How does an antibody grip a surface where greasy side chains sit among charged ones? The largely helical site on this Streptomyces carrier domain-containing protein mixes leucine, isoleucine and methionine with several glutamates and an arginine.

Target: MLNARESIEAEIVRLVQGAGGDAPALSLTTDLVGLGLTSLMFAELLIGMEMELGVDPFQGETSIVEMRTVGDLVTAYDDALAAASARA

Starting antibody Fv: VH: QVQLVQSGAEVKKPGSSVKVSCKASGGSLRNYAISWVRQAPGQGLEYLGEVVPRYGAANYNKKFKGRVTITADKSTSTAYMELSSLRSEDTAVYYCARTIIIRGNRKLDFDYWGQGTMVTVSS VL: DVVMTQSPLSLPVTLGQPASISCRSSQSLVNSNGINYLNWFQQRPGQSPRRLIYKASNRDSGVPDRFSGSGSGTDFTLKISRVEAEDVGVYYCMQGLYNPPTFGQGTKLEIK

This is the structural model for those sequences.
Amino acid sequence: MLNARESIEAEIVRLVQGAGGDAPALSLTTDLVGLGLTSLMFAELLIGMEMELGVDPFQGETSIVEMRTVGDLVTAYDDALAAASARA
Amino acid sequence: QVQLVQSGAEVKKPGSSVKVSCKASGGSLRNYAISWVRQAPGQGLEYLGEVVPRYGAANYNKKFKGRVTITADKSTSTAYMELSSLRSEDTAVYYCARTIIIRGNRKLDFDYWGQGTMVTVSS
Amino acid sequence: DVVMTQSPLSLPVTLGQPASISCRSSQSLVNSNGINYLNWFQQRPGQSPRRLIYKASNRDSGVPDRFSGSGSGTDFTLKISRVEAEDVGVYYCMQGLYNPPTFGQGTKLEIK
């Protein structure tokens, strides 16, 4: 099982390559807007992460507009995973 | 099968705005993208944009960016398309259409369409 | 934007005879996974479009088996093996791989 960062980065690569792009070089500072994800691709990313990691940090009031970088996504998922573990 | 039911026909003056609704019936829009496509009389089909209601994420055809706003209300399973600064060439039937968002099916394919909403722009 | 070119634009057909509609894309519609993101729609007079074929060759549920799709890359074909009166309408191809999705001009099928 991949950690949250590995899962998020792998899915982003899969989505960009599936849209006909080259595998992007990703870092925590990579800007999400610059990856060329359509709203449909981004929604597929979030659905895939919920399936893989068992959490959705954006299901409620958390604003997806606040997510600018890959690192922001990783932090959101890490925080959601930590919250889920603390309740177990 | 989720059905898409659109609001009724509209007659508008140039320079005004129109807002068309698209309500899911028989289910929810949680795992769908709702797209908007128009058809001028006797013409072909033209994509305007889409929204993913679960997340509120929207994307627009750049031809219409600045004039089109596409939104959704999760609680009522309804998507909306608003077109501003109307011109006579915006006279068309406006359709909503859906695409199921599942892992491995990430391309728009419009597997189901609403009945269409005629918008007539005339002075 | 990807240009989708249909031919013919007008297709008069005798009842019971076959019909064939061509769709050509300015860019390849096959992804690295081997899937062609080409869809066919039927629009009967006065009705909204209905999807017939997705991913180039897969027939939607409830679509009669006289409809078939074929092709790959840039060249695609919709065939109707025996045209019936209910098949009158306009047929559109659409690519869903590139943003924005784009449609062909439409092919008007009529009974002569």

All structures, and whether each mutation helps or hurts binding, come from computation and have not been checked by experiment. Numbering is sequential along each chain. Antibody residues are marked heavy or light, and unmarked residues belong to the target. The starting design is the current lead until a variant outranks it.

## Round 1

Q: Heavy V52 rests against S39 and A43, and heavy I101 against L40, A43 and I47. What do heavy V52I and I101L do together?

A: Predicted affinity falls, and no reliable pose emerges. Both mutations stay hydrophobic, so shape may matter around A43, though either could be responsible.

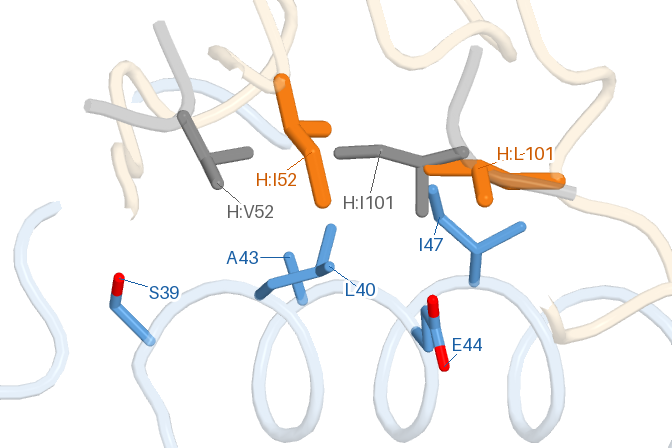
Heavy V52I and I101L near S39, L40, A43 and I47, with old side chains gray, new ones orange and target residues blue. Each close-up shows one of several predicted models, with close polar atoms joined by dashes; a bond that most other predictions lack is treated as absent in the text.

## Round 2

Q: Heavy Y55 covers A43, L46 and F58, beside heavy I101's patch. How does heavy Y55R with heavy I101M fare?

A: The pair lowers predicted affinity and leaves the pose uncertain. A charge on nonpolar surface or the loss of isoleucine's branching could explain it.

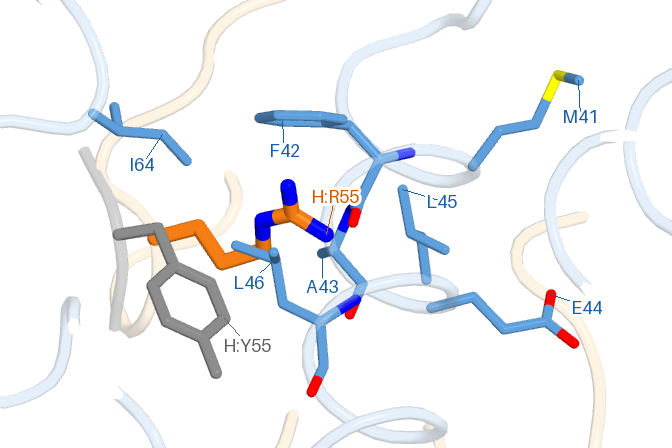
Heavy Y55R, overlaid on the lead's pose, near F42, A43 and L46.

## Round 3

Q: Heavy N31 grazes I47, and heavy T99 grazes L40. What follows from heavy N31W and T99H?

A: Predicted affinity falls. The new contacts are unresolved, but one or both rings may need more room than is available.

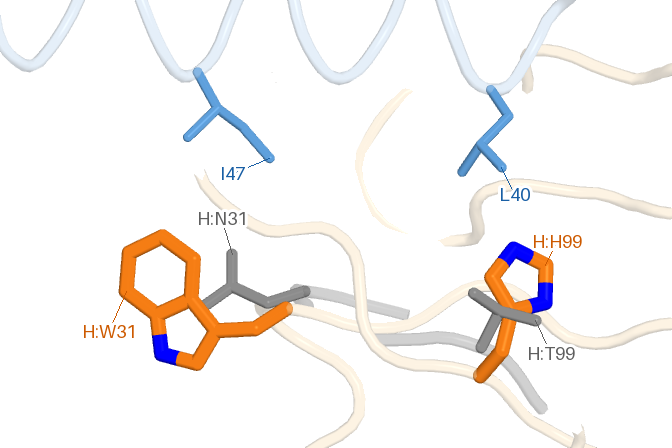
Heavy N31W and T99H, overlaid on the lead's pose, with L40 and I47.

## Round 4

Q: Heavy R30 just reaches the target's E50 and Q59, while heavy A57 lies against S39. What about heavy R30S with heavy A57Y?

A: Predicted affinity drops, without a dependable pose. Lost positive charge and added bulk are both plausible causes.

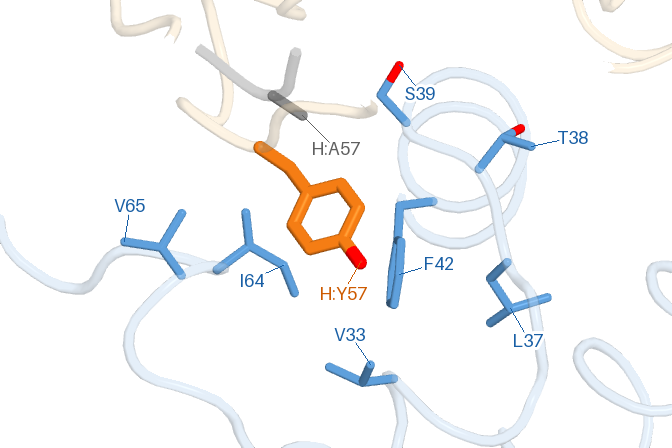
Heavy A57Y near T38, S39 and F42.

## Round 5

Q: Heavy L108 leans on L40. Does heavy L108Y change anything?

A: Predicted affinity holds about level, so the lead stays. Tyrosine keeps the L40 contact and heavy E50 gains one, but heavy R106 loses L15 and its salt bridge to E44. These shifts may cancel.

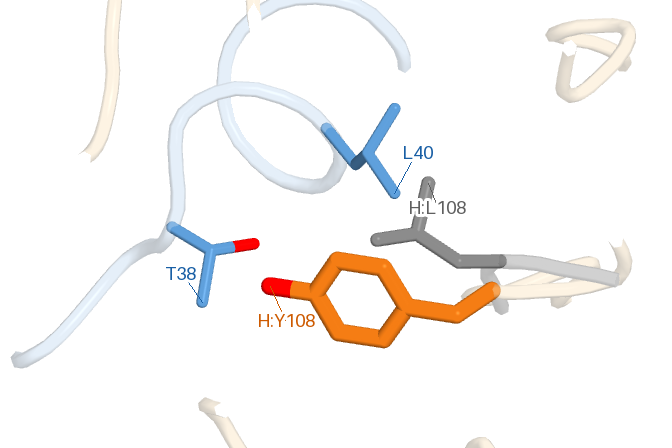
Heavy L108Y beside T38 and L40.

## Round 6

Q: Heavy E50 hydrogen-bonds to S39. What happens when heavy E50R reverses its charge?

A: Predicted affinity falls, and the complex cannot be placed confidently. Arginine is longer and cannot accept a hydrogen bond from serine, which may be why.

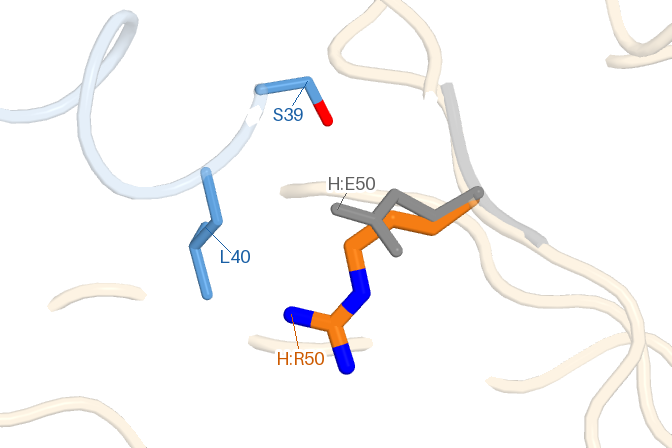
Heavy E50R, overlaid on the lead's pose, near S39 and L40.

## Round 7

Q: Heavy R103 forms a salt bridge with E11 and touches G48, but lies near the positive R14. How does heavy R103D fare?

A: It lowers predicted affinity and yields no trustworthy pose. Repulsion from E11 probably outweighs any attraction to R14.

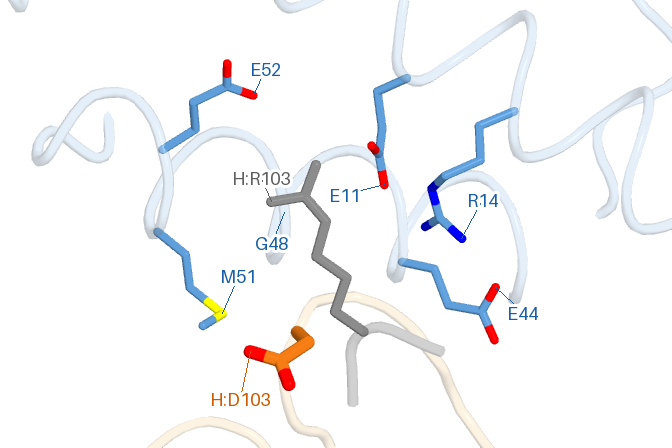
Heavy R103D among E11, R14, G48 and E52.

## Round 8

Q: Heavy A57 offers S39 only a methyl group. What does heavy A57Q do?

A: Predicted affinity is about unchanged, and alanine stays. Glutamine adds F42 to the S39 contact, perhaps offset by lost packing of heavy R106 on L15 and E44, and of light N99 on T38.

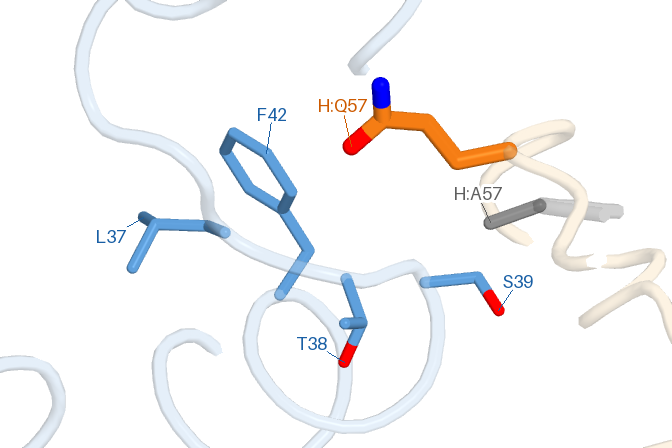
Heavy A57Q beside S39 and F42.

## Round 9

Q: Heavy Y55 lays a ring across A43, L46 and F58. What comes of heavy Y55I?

A: Little changes in predicted affinity, so tyrosine remains. Isoleucine keeps A43 and L46 and trades F58 for F42 and I64. Among other shifts, heavy R30 gains a salt bridge to D56 and heavy E50 loses its bond to S39. Nonpolar coverage seems to matter more than the ring.

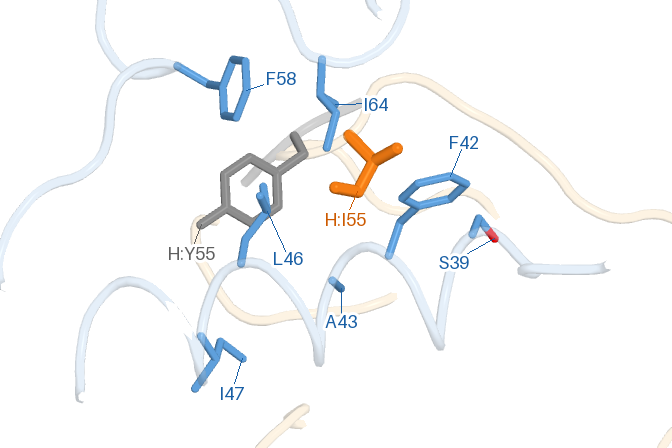
Heavy Y55I with F42, A43, L46, F58 and I64.

## Round 10

Q: The backbone of heavy G104 hydrogen-bonds to E44. What is the effect of heavy G104S?

A: Predicted affinity falls, with the pose in doubt. This loop, CDR-H3, may need glycine's small size or backbone freedom to approach E44.

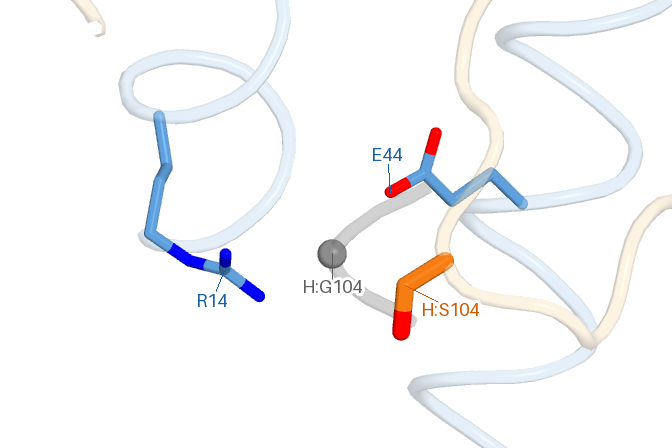
Heavy G104S near R14 and E44.

## Round 11

Q: Heavy V52 and heavy I101 both meet A43. What if heavy V52S shrinks one while heavy I101Y enlarges the other?

A: Down goes predicted affinity, and no firm pose results. Either new hydroxyl, or the changed shapes, could disturb the nonpolar fit.

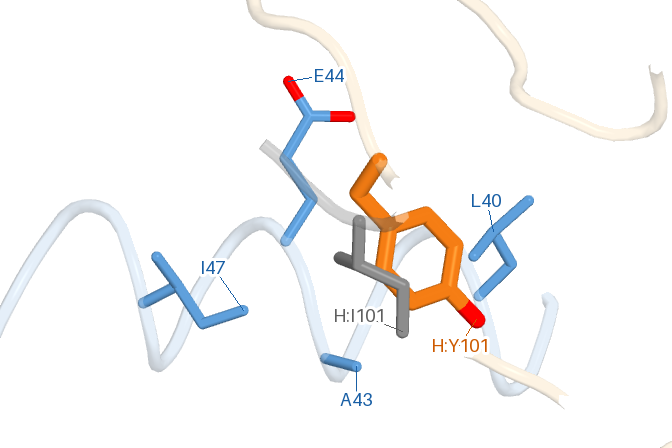
Heavy I101Y, overlaid on the lead's pose, near L40, A43 and I47.

## Round 12

Q: Heavy R30 skims the target's E50 and Q59, and heavy G104 bonds to E44. How do heavy R30H and G104H fare?

A: Together they lower predicted affinity, leaving contacts uncertain. Round 10 suggests that losing glycine could suffice, although the other mutation may contribute.

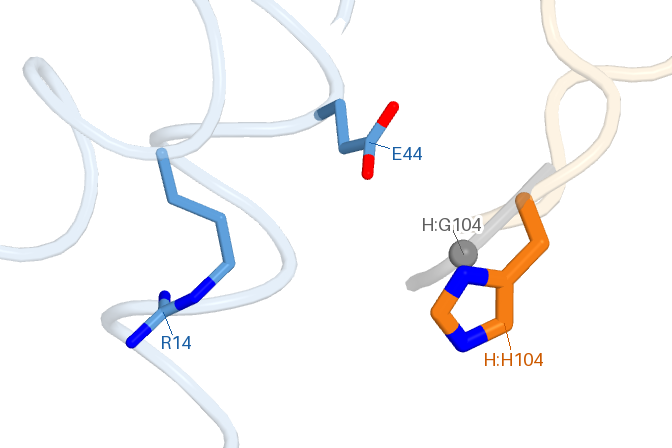
Heavy G104H near R14 and E44.

## Round 13

Q: Heavy N105 only brushes E44. Does heavy N105P matter?

A: Predicted affinity falls, and no reliable pose shows why. Proline restricts the backbone and removes its amide hydrogen, so it may distort the loop beside heavy G104.

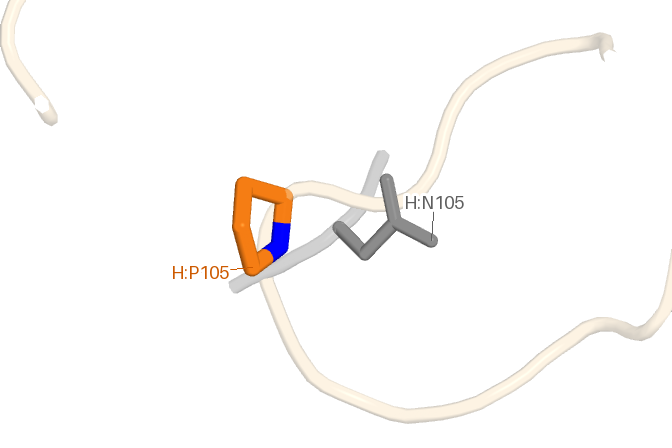
Heavy N105P, with no target residue near enough to draw.

## Round 14

Q: Heavy E50 bonds to S39. Heavy R106 touches L15 and G18 and pairs with E44, but sits close to R14. What do heavy E50D and R106I bring?

A: Predicted affinity rises, and this variant becomes the current lead. Aspartate keeps the S39 bond and isoleucine settles against L40 and E44, while light N99 leaves T38. Relief of repulsion from R14 may outweigh the lost salt bridge, but neither mutation is tested alone.

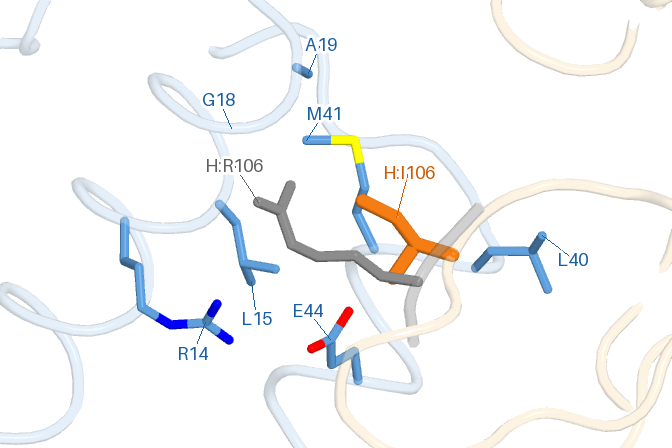
Heavy R106I with R14, L15, G18, L40 and E44.

## Round 15

Q: Heavy I106 now contacts L40 and E44. Where does heavy I106S take the design?

A: Predicted affinity rises again, and serine is carried forward. It touches only E44, so contacts alone do not explain the gain. A small polar group plausibly suits a carboxylate neighbour better than a hydrocarbon does.

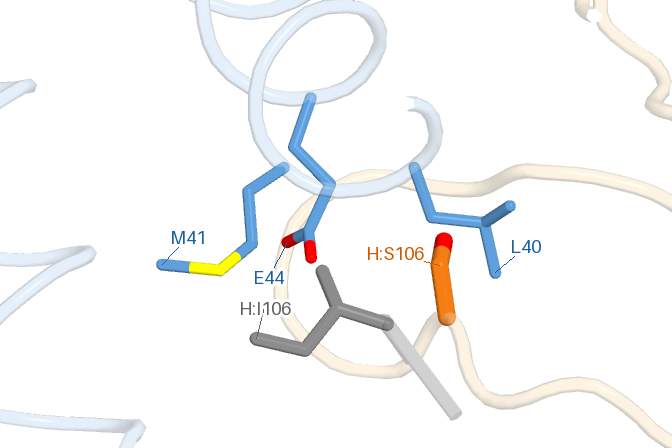
Heavy I106S near L40, M41 and E44.

## Round 16

Q: In the current lead, heavy R103 bridges E11 and E52 and lies along G48 and M51, while heavy L108 meets L40. What about heavy R103S with heavy L108R?

A: The result is a fall in predicted affinity. Serine scarcely reaches E44, I47 and M51, while the new arginine still contacts L40. Light N99 regains T38, but heavy K74 loses a hydrogen bond to the F58 backbone. The missing salt bridges are a likely cost, and charge beside L40 may be another.

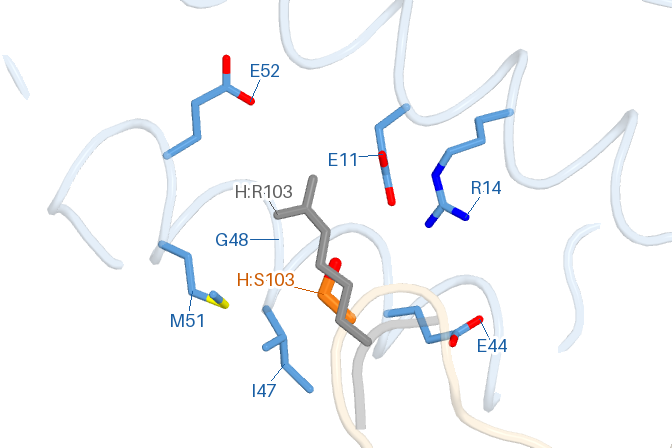
Heavy R103S with E11, E44, I47, M51 and E52.

## Round 17

Q: Heavy L108 still rests on L40. How does heavy L108Y behave alongside heavy D50 and heavy S106?

A: This time predicted affinity rises, and tyrosine joins the lead. It holds L40, while heavy T99 gains packing with L40, heavy I101 with E44, and light N99 with T38. Unlike in round 5, there is no heavy R106 salt bridge to lose, which may let closer packing pay off.

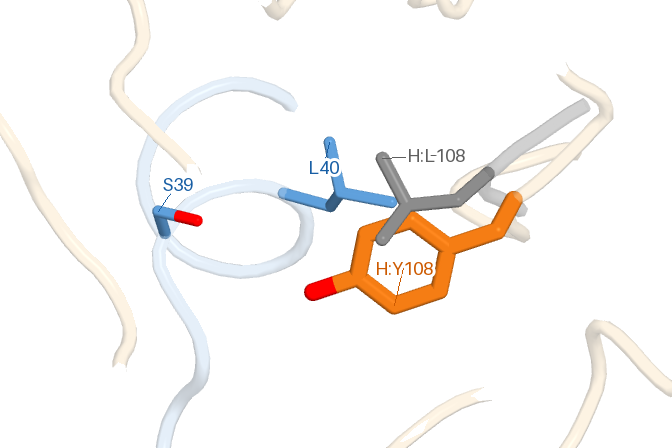
Heavy L108Y beside S39 and L40.

## Round 18

Q: Heavy R103 still pairs with E11 and E52, close to R14. What does heavy R103S do alone?

A: Predicted affinity falls, so arginine stays. Serine makes only glancing contact with E44, I47, G48 and M51, suggesting that arginine's salt bridges and packing are worth its nearness to R14.

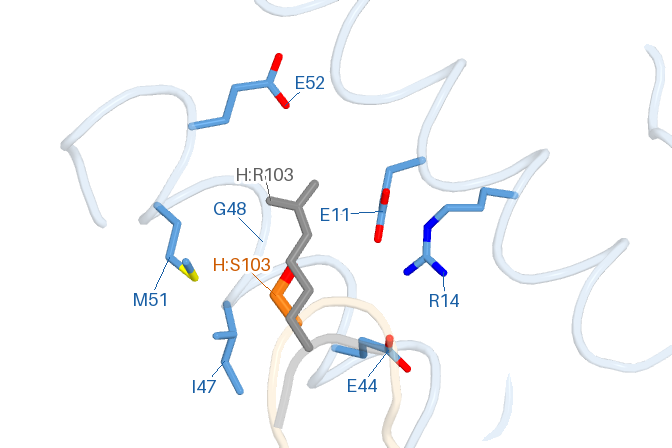
Heavy R103S among E11, R14, G48, M51 and E52.

## What the target favors

The best design is the round 17 variant, carrying heavy E50D, R106S and L108Y. Its predicted affinity is far above the start's, and its interface is modelled with moderate confidence.

Final design: VH: QVQLVQSGAEVKKPGSSVKVSCKASGGSLRNYAISWVRQAPGQGLEYLGDVVPRYGAANYNKKFKGRVTITADKSTSTAYMELSSLRSEDTAVYYCARTIIIRGNSKYDFDYWGQGTMVTVSS VL: DVVMTQSPLSLPVTLGQPASISCRSSQSLVNSNGINYLNWFQQRPGQSPRRLIYKASNRDSGVPDRFSGSGSGTDFTLKISRVEAEDVGVYYCMQGLYNPPTFGQGTKLEIK

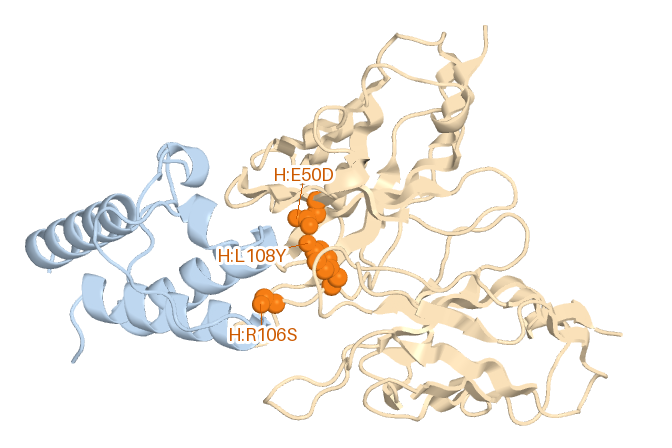
The final complex, with the target pale blue, the antibody pale orange and side chains that differ from the start as orange spheres.

The predictions favor nonpolar cover over L40, A43, L46 and I47. Heavy V52 and heavy I101 supply branched side chains, heavy position 55 accepts tyrosine or isoleucine, and heavy Y108 helps in the final setting.

Around that patch, they favor matched polar partners. Heavy R103 reaches E11 and E52, and heavy R54, never varied, pairs with the target's E50 and D56. An acid at heavy position 50 bonds to S39. Heavy G104 and the small, neutral heavy S106 both hydrogen-bond to E44 in the final model.

They disfavor arginine at heavy position 50, removing or reversing the charge of heavy R103, replacing heavy G104, and proline at heavy position 105. Reshaping heavy V52 and heavy I101, or adding rings at heavy positions 31, 57 and 99, also looks risky, though that evidence comes only from paired mutations.